A minibinder against a bacterial DUF1232 domain-containing protein

Target, possibly one domain of the full protein: MIFKKRRYPLPRFPHNVAREFKLYCEVLPDERVLEFIPEVSEVVAHFHELSEQHPLLDIERVDEIGRMCTELLQTYPNCKPAHKRMIVGAVRYFASTDDPMSETSFASGLDDDVRVLNHVAEELGRDDLYLEE

Starting binder, 64 residues: SPESPRRRKIRRLFYRTLAKVLEKKGGPDDEDIAQAIAKPAGKPIAEMTDEEIEAAIKELERRV

Co-folded model of the target and the binder:
């Protein structure tokens, strides 16, 4: 069988984004991944603290990303291993965003996070989770 | 309070336009320019009306 049917065209990443995302992809025990949910909340809270000194930070975007991460993490126990590793990869990619104070991060610094998350949502058939770019 | 689809599109346009301005200017002071554009409202973009955000977009577009 040489035909594959795709529901939607897959998003393309810059090469460095794809490489980093793939490095974070891993299947972990369900109990450990569910502990990511409070960790995502802590990352979001940290962005809210930073927004006090960075009024142009897109805090609504941070909140959207946090909710999407939580939705994906809640589905993790029921996913096949290929999807499990992608959920871990995308959440770790977001959680590793560590320099929000760089010169341009407040305007576009979350764009790669959104691209990775939208890719994972498409692979899971969860178009309802898509964040507008 | 949930953001309306129309307001979300305006917010996304604001940030896309801001990113274009910052890429074109390319210097360490581009954040100061972007904040100066937001300063007339005296508040974070989340607290601005749709009309205030649209006006800020027009100002940013003059700098693209």
């Amino acid at each position: 069988m040489i035909f594959k049917k795709r529901r939607y065209p897959l998003p393309r990443f810059p090469h460095n984004v794809a490489r980093e995302f793939k490095l974070y992809c891993e299947v972990l025990p369900d109990e450990r991944v569910l502990e990511f949910i409070p960790e995502v909340s802590e990352v979001v809270a940290h962005f809210h603290e930073l927004s006090e000194q960075h009024p142009l930070l897109d805090i609504e975007r941070v909140d959207e990303i946090g909710r999407m991460c939580t939705e994906l993490l809640q589905t993790y126990p029921n996913c096949k291993p290929a999807h499990k590793r992608m959920i871990v990869g995308a959440v770790r990619y977001f959680a590793s965003t560590d320099d929000p104070m760089s010169e341009t991060s407040f305007a576009s610094g979350l764009d790669d996070d959104v691209r990775v998350l939208n890719h994972v949502a498409e692979e899971l058939g969860r178009d309802d989770l898509y964040l507008e770019e | 309070s949930p953001e309306s689809p129309r307001r979300r599109k305006i917010r996304r346009l604001f940030y896309r336009t801001l990113a274009k301005v910052l890429e074109k200017k390319g210097g360490p002071d581009d954040e100061d320019i972007a904040q100066a554009i937001a300063k007339p409202a005296g508040k974070p973009i989340a607290e601005m009306t749709d009309e205030e955000i649209e006006a800020a977009i027009k100002e940013l577009e003059r700098r693209v």

The site on the target combines charged and nonpolar surfaces. Acidic D58, E60 and E64 lie near basic R61, while L56, F106 and A107 offer nonpolar packing. The binder meets both with its first helix, turning R8, R11 and R12 toward the acids and F14, Y15, L18 and L22 toward the nonpolar residues. All structures here are models, so every effect on binding is a prediction rather than a measurement. Each design modifies the current lead, the best design so far, beginning with the starting binder.

1. Y to L at position 15 scores far below the starting binder. The tyrosine, in the first helix, rests against target L56 and D58 and hydrogen bonds to the backbone of L56. With leucine, the binder has no reliable placement on the target. Leucine is hydrophobic but lacks the ring and hydroxyl, which suggests that nonpolar character alone is insufficient here.

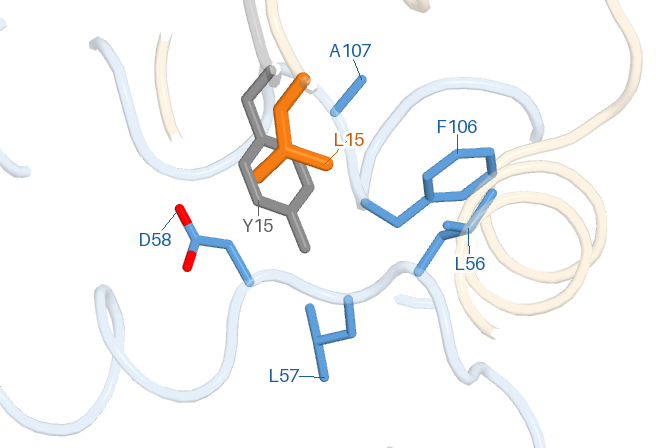
Y to L at position 15, overlaid on the earlier pose, with the old side chain gray, the new one orange and target L56, L57, D58, F106 and A107 blue. The close-ups each come from a single predicted structure, whose polar contacts are dashed; only those that persist from model to model count as bonds in the text.

2. Y to I at position 15, with A to I at position 38, is computed to be highly unfavorable. Binder A38, in the second helix, has no consistent target contact to lose, whereas isoleucine at 15 cannot reproduce the tyrosine's hydrogen bond or flat packing face. The complex is uncertain. Loss of tyrosine is the likelier cause, though the changes are not separated.

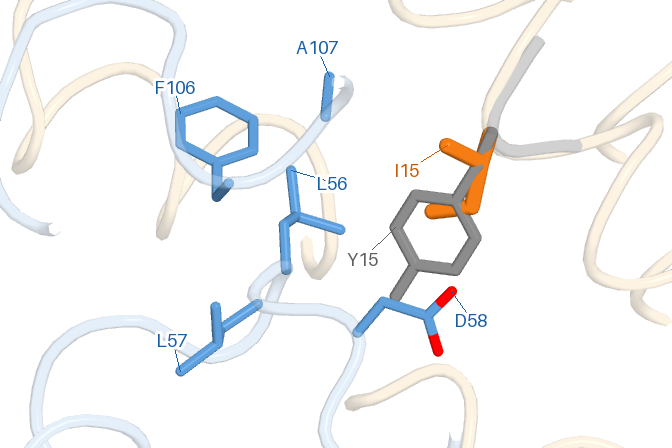
Y to I at position 15, overlaid on the earlier pose beside target L56, D58, F106 and A107.

3. A design with R to E at position 12 and P to M at position 44 is expected to be a much weaker binder. Binder R12 forms a salt bridge with target D58, lies against R61 despite their like charges, and hydrogen bonds to the backbone of E133. Binder P44, in a loop, only grazes target P55. No dependable pose emerges, plausibly because glutamate repels the acid that arginine attracts.

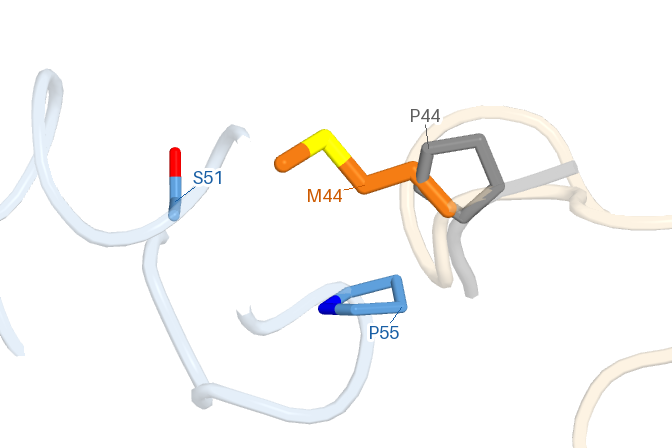
P to M at position 44, overlaid on the earlier pose near target S51 and P55.

4. R to D at position 11, with Y to A at position 15, is far inferior by the score. Binder R11 pairs with target D58 and E64 and touches E60. Aspartate would bring negative charge among these acids, while alanine removes the ring that covers target L56. Either could explain why the binder finds no clear position.

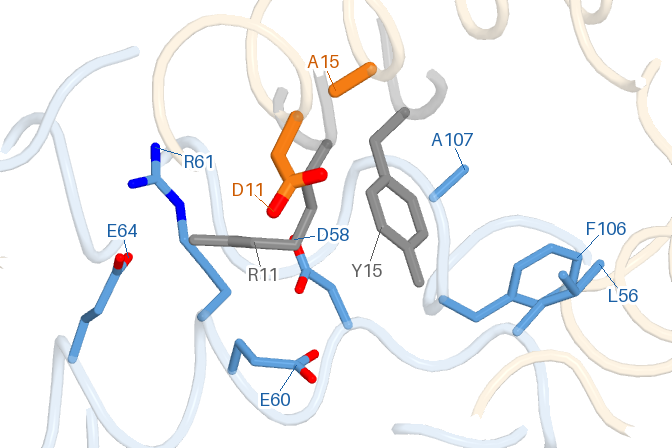
R to D at position 11 and Y to A at position 15, overlaid on the earlier pose with target L56, D58, E60 and E64.

5. R to N at position 11 and Q to W at position 35 together score far below the current lead, still the starting binder. Binder Q35, in the second helix, makes no lasting target contact. Asparagine at 11 is short and neutral, unable to keep the salt bridges to target D58 and E64. The new pose is uncertain, but the result hints that polarity cannot replace positive charge; the tryptophan may also contribute.

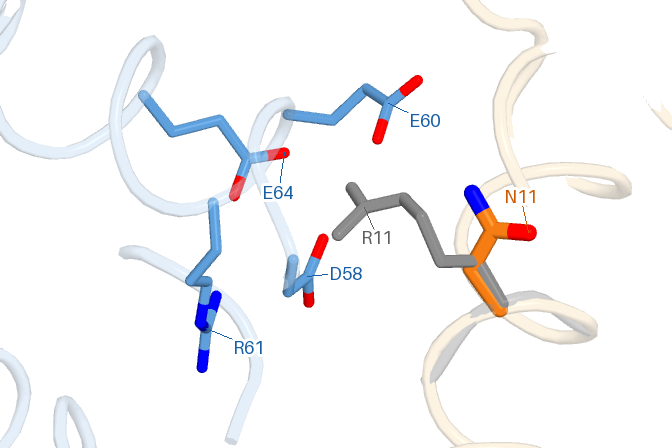
R to N at position 11, overlaid on the earlier pose among target D58, E60, R61 and E64.

6. L to A at position 18, with E to K at position 31, scores far above the current lead, and both changes are carried forward. Leucine packs against target F106 and A107, whereas alanine only brushes L56. In the second helix, a glutamate with no steady partner gives way to a lysine lying against target E103, a suitable match of charges. The binder shifts, bringing its R8, K9 and R12 against target E132. It gives up the F14 contact and Y15 hydrogen bond with target L56, and the L22 contact with target F106. The smaller side chain and reversed charge may allow a better seating, but neither can be credited alone.

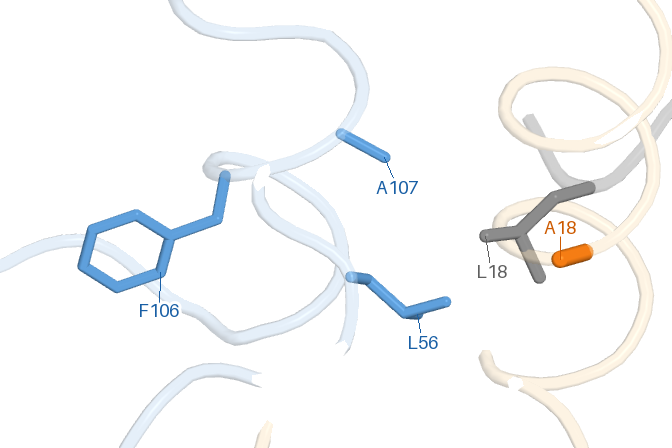
L to A at position 18, with target L56, F106 and A107.

7. R to E at position 16 is computed to be strongly unfavorable. In the current lead, this first-helix arginine hydrogen bonds to the backbone of target E133. Glutamate cannot donate that bond and is probably repelled by the acidic end of the target chain. This single change leaves the model without a convincing complex.

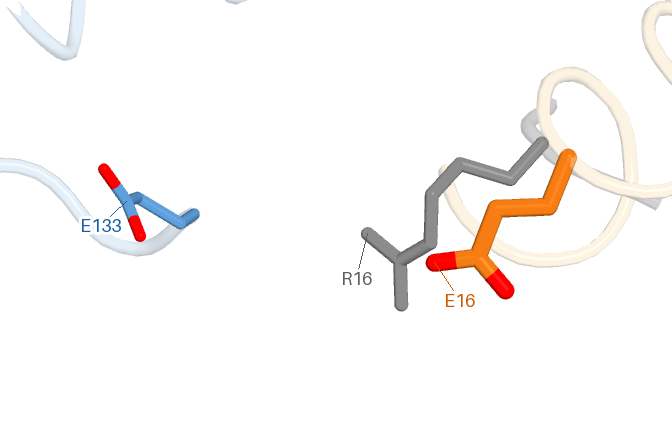
R to E at position 16, with target E133.

8. Combining R to Q at position 12 with E to S at position 23 gives a design far inferior by the score. Binder R12 now lies against target R61, E132 and E133, retaining its D58 salt bridge and E133 hydrogen bond. Binder E23, further along the helix, scarcely reaches target T104. Glutamine can hydrogen bond but has no charge, so the missing salt bridge is a plausible reason that the pose becomes unreliable.

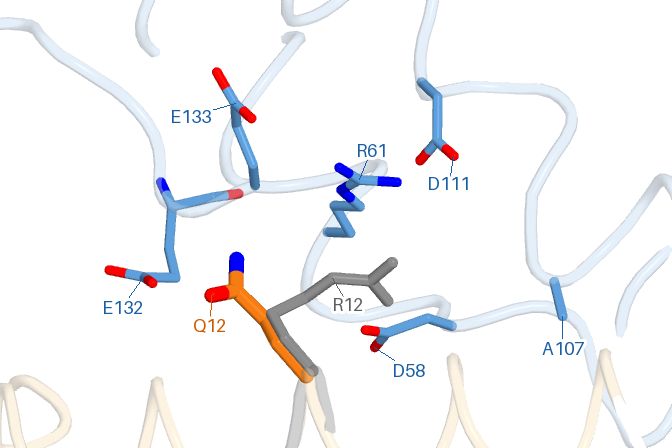
R to Q at position 12, overlaid on the earlier pose with target D58, R61, E132 and E133.

9. With D to E at position 29 and A to Y at position 34, the design is expected to be a much weaker binder. Loop residue 29 loses its contact with target S102. In the second helix, A34 fits against target L56 and E103, but tyrosine keeps only L56. Binder R12 and L22 also lose their packing against target E132 and E103, respectively. These scattered losses suggest that the large ring disturbs a close fit, although the loop change may share responsibility.

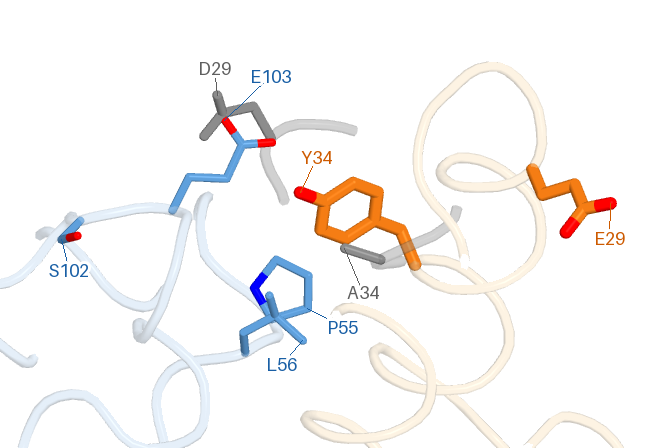
A to Y at position 34 and D to E at position 29, with target P55, L56, S102 and E103.

10. D to R at position 29 is superior by the score and becomes the current lead. Aspartate touches target S102, while arginine has no regular target partner, so its own contacts do not explain the gain. New packing appears elsewhere: binder A18, A19 and D30 meet target L56, A107 and E103, respectively. The change may adjust the loop or improve long-range attraction to an acidic surface.

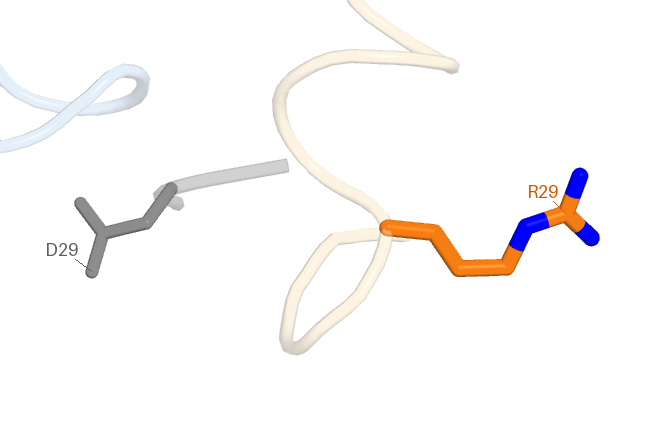
D to R at position 29, with the old binder overlaid on the new pose and no target residue near enough to draw.

11. R to Q at position 12, with Q to F at position 35, scores far below the current lead. Binder Q35 only skims target P55, whereas R12 links target D58 to the chain end at E132 and E133. No trustworthy pose results. Glutamine at 12 has now fared badly alongside different partner changes, strengthening the inference that the arginine matters.

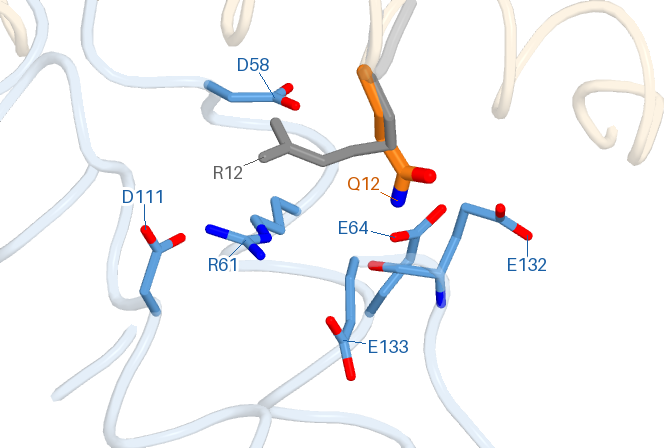
R to Q at position 12, overlaid on the earlier pose near target D58, R61, E64, E132 and E133.

12. R to F at position 16 and A to G at position 34 are jointly computed to be very unfavorable. In this lead, binder R16 sits near target R61, forms a salt bridge with D111 and hydrogen bonds to the E133 backbone. Phenylalanine can make neither bond. Glycine removes the methyl group resting on target L56 and may loosen the second helix. With no well-defined complex, the two effects cannot be disentangled.

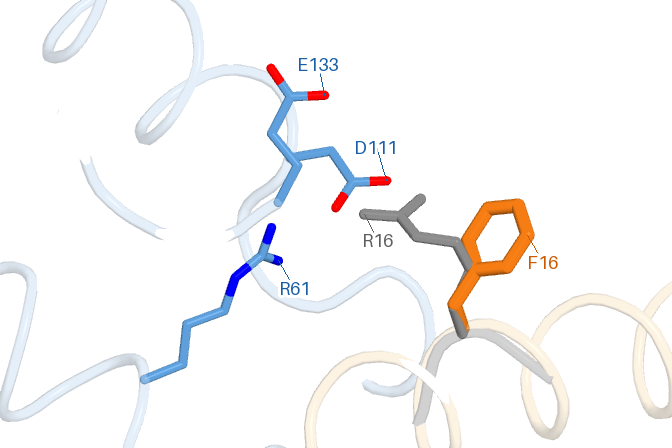
R to F at position 16, overlaid on the earlier pose with target R61, D111 and E133.

13. A design with A to H at position 19 and Q to R at position 35 is expected to be a stronger binder, and both changes join the current lead. Alanine, in the first helix, touches only target A107. Histidine keeps that contact, reaches target L56 and E103, and hydrogen bonds to the L56 backbone, as suits a ring with both a packing face and polar nitrogens. Arginine lies against target P55, which glutamine hardly reaches. Binder K31 gains a hydrogen bond to the backbone of target Q53, while binder D30 leaves target E103. Both changes plausibly help.

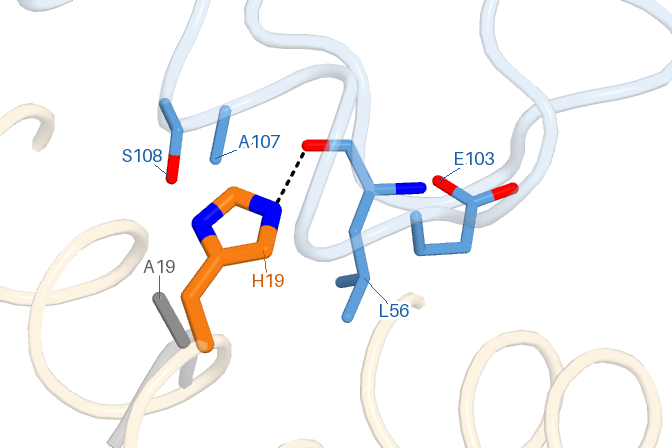
A to H at position 19, with target L56, E103, A107 and S108.

14. R to H at position 11, with R to Q at position 35, is greatly inferior by the score. Binder R11 now forms salt bridges with target D58, E60 and E64, a role poorly suited to the shorter, mostly neutral histidine. Restoring glutamine at 35 also removes the arginine that meets target P55. The pose is unresolved; since earlier leads tolerate Q35, position 11 is the likelier cause.

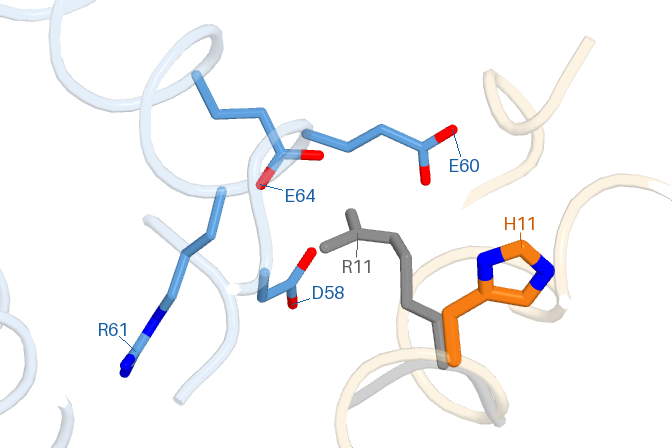
R to H at position 11, overlaid on the earlier pose among target D58, E60, R61 and E64.

15. E to Y at position 23 and A to M at position 38 score far below the current lead. Tyrosine exchanges a marginal contact with target T104 for packing against A107, but methionine only grazes target P55, where alanine sits closely. The binder moves: its R12 gains a salt bridge with target D111, while its K9, R12 and L22 lose packing against target E132, E133 and E103, respectively. The added bulk seems to buy new contacts at the expense of the overall fit.

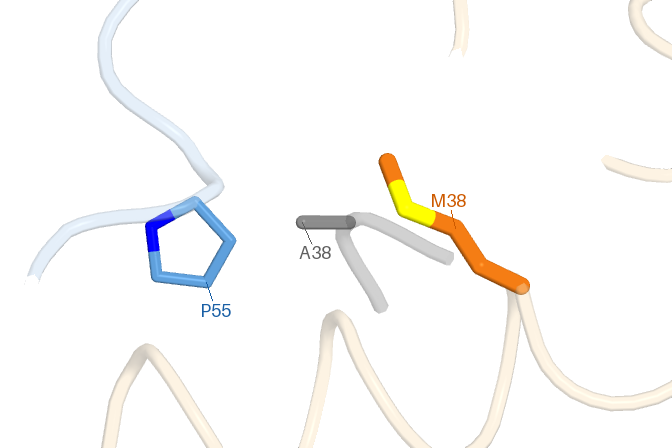
A to M at position 38 beside target P55, with the old binder overlaid on the new pose.

16. K to R at position 9, with H to A at position 19, is computed to be highly unfavorable. Binder K9, in the first helix, lies against target E132 and forms a salt bridge with it. Arginine preserves the charge but alters the shape. Alanine at 19 removes the ring spanning target L56, E103 and A107, along with its hydrogen bond. The binder cannot be placed reliably. Histidine loss may matter, but earlier leads adopt a pose with A19, so the change at 9 cannot be assumed harmless.

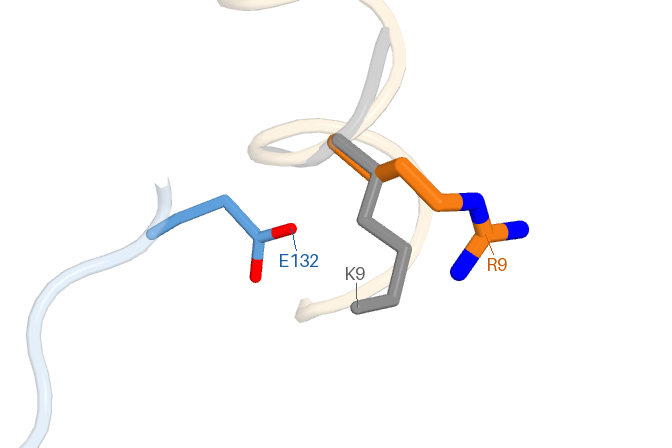
K to R at position 9, overlaid on the earlier pose beside target E132.

The best design overall is design 13: SPESPRRRKIRRLFYRTAHKVLEKKGGPRDKDIARAIAKPAGKPIAEMTDEEIEAAIKELERRV

It differs from the start by A18, H19, R29, K31 and R35, scores far above it, and has a confidently predicted interface.

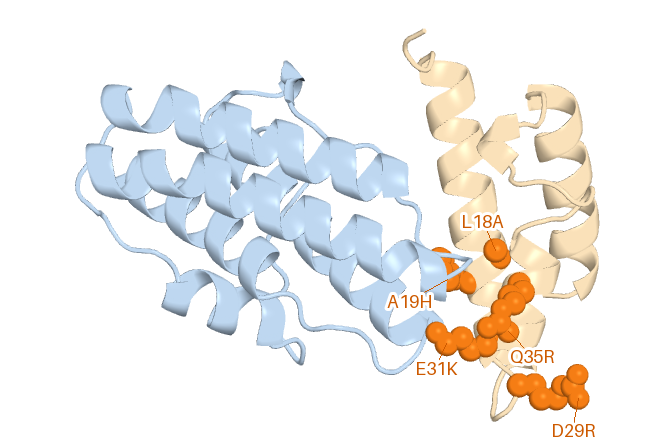
The final complex, with the target pale blue, the binder pale orange and side chains that differ from the start as orange spheres.

The predictions favor a binder that presents long, positive side chains to the target's acids. Binder R11 engages target D58, E60 and E64, and binder R12 joins target D58 to the E133 backbone, which binder R16 also holds. Binder R8 and K9 add salt bridges to target E64 and E132, respectively.

Around target P55 and L56, the models favor tyrosine at binder position 15, I37, and small alanines at 18, 34 and 38. They also favor a hydrogen-bonding histidine at 19, lysine at 31 paired with target E103, and arginine at 35, although these three and A18 each arrive in a paired change. Arginine at 29 is favorable on its own, without a steady contact.

The changes to avoid, by these predictions, are acidic or neutral replacements at 11, 12 and 16, aliphatic replacements at 15 and, less certainly, added bulk at 34 and 38.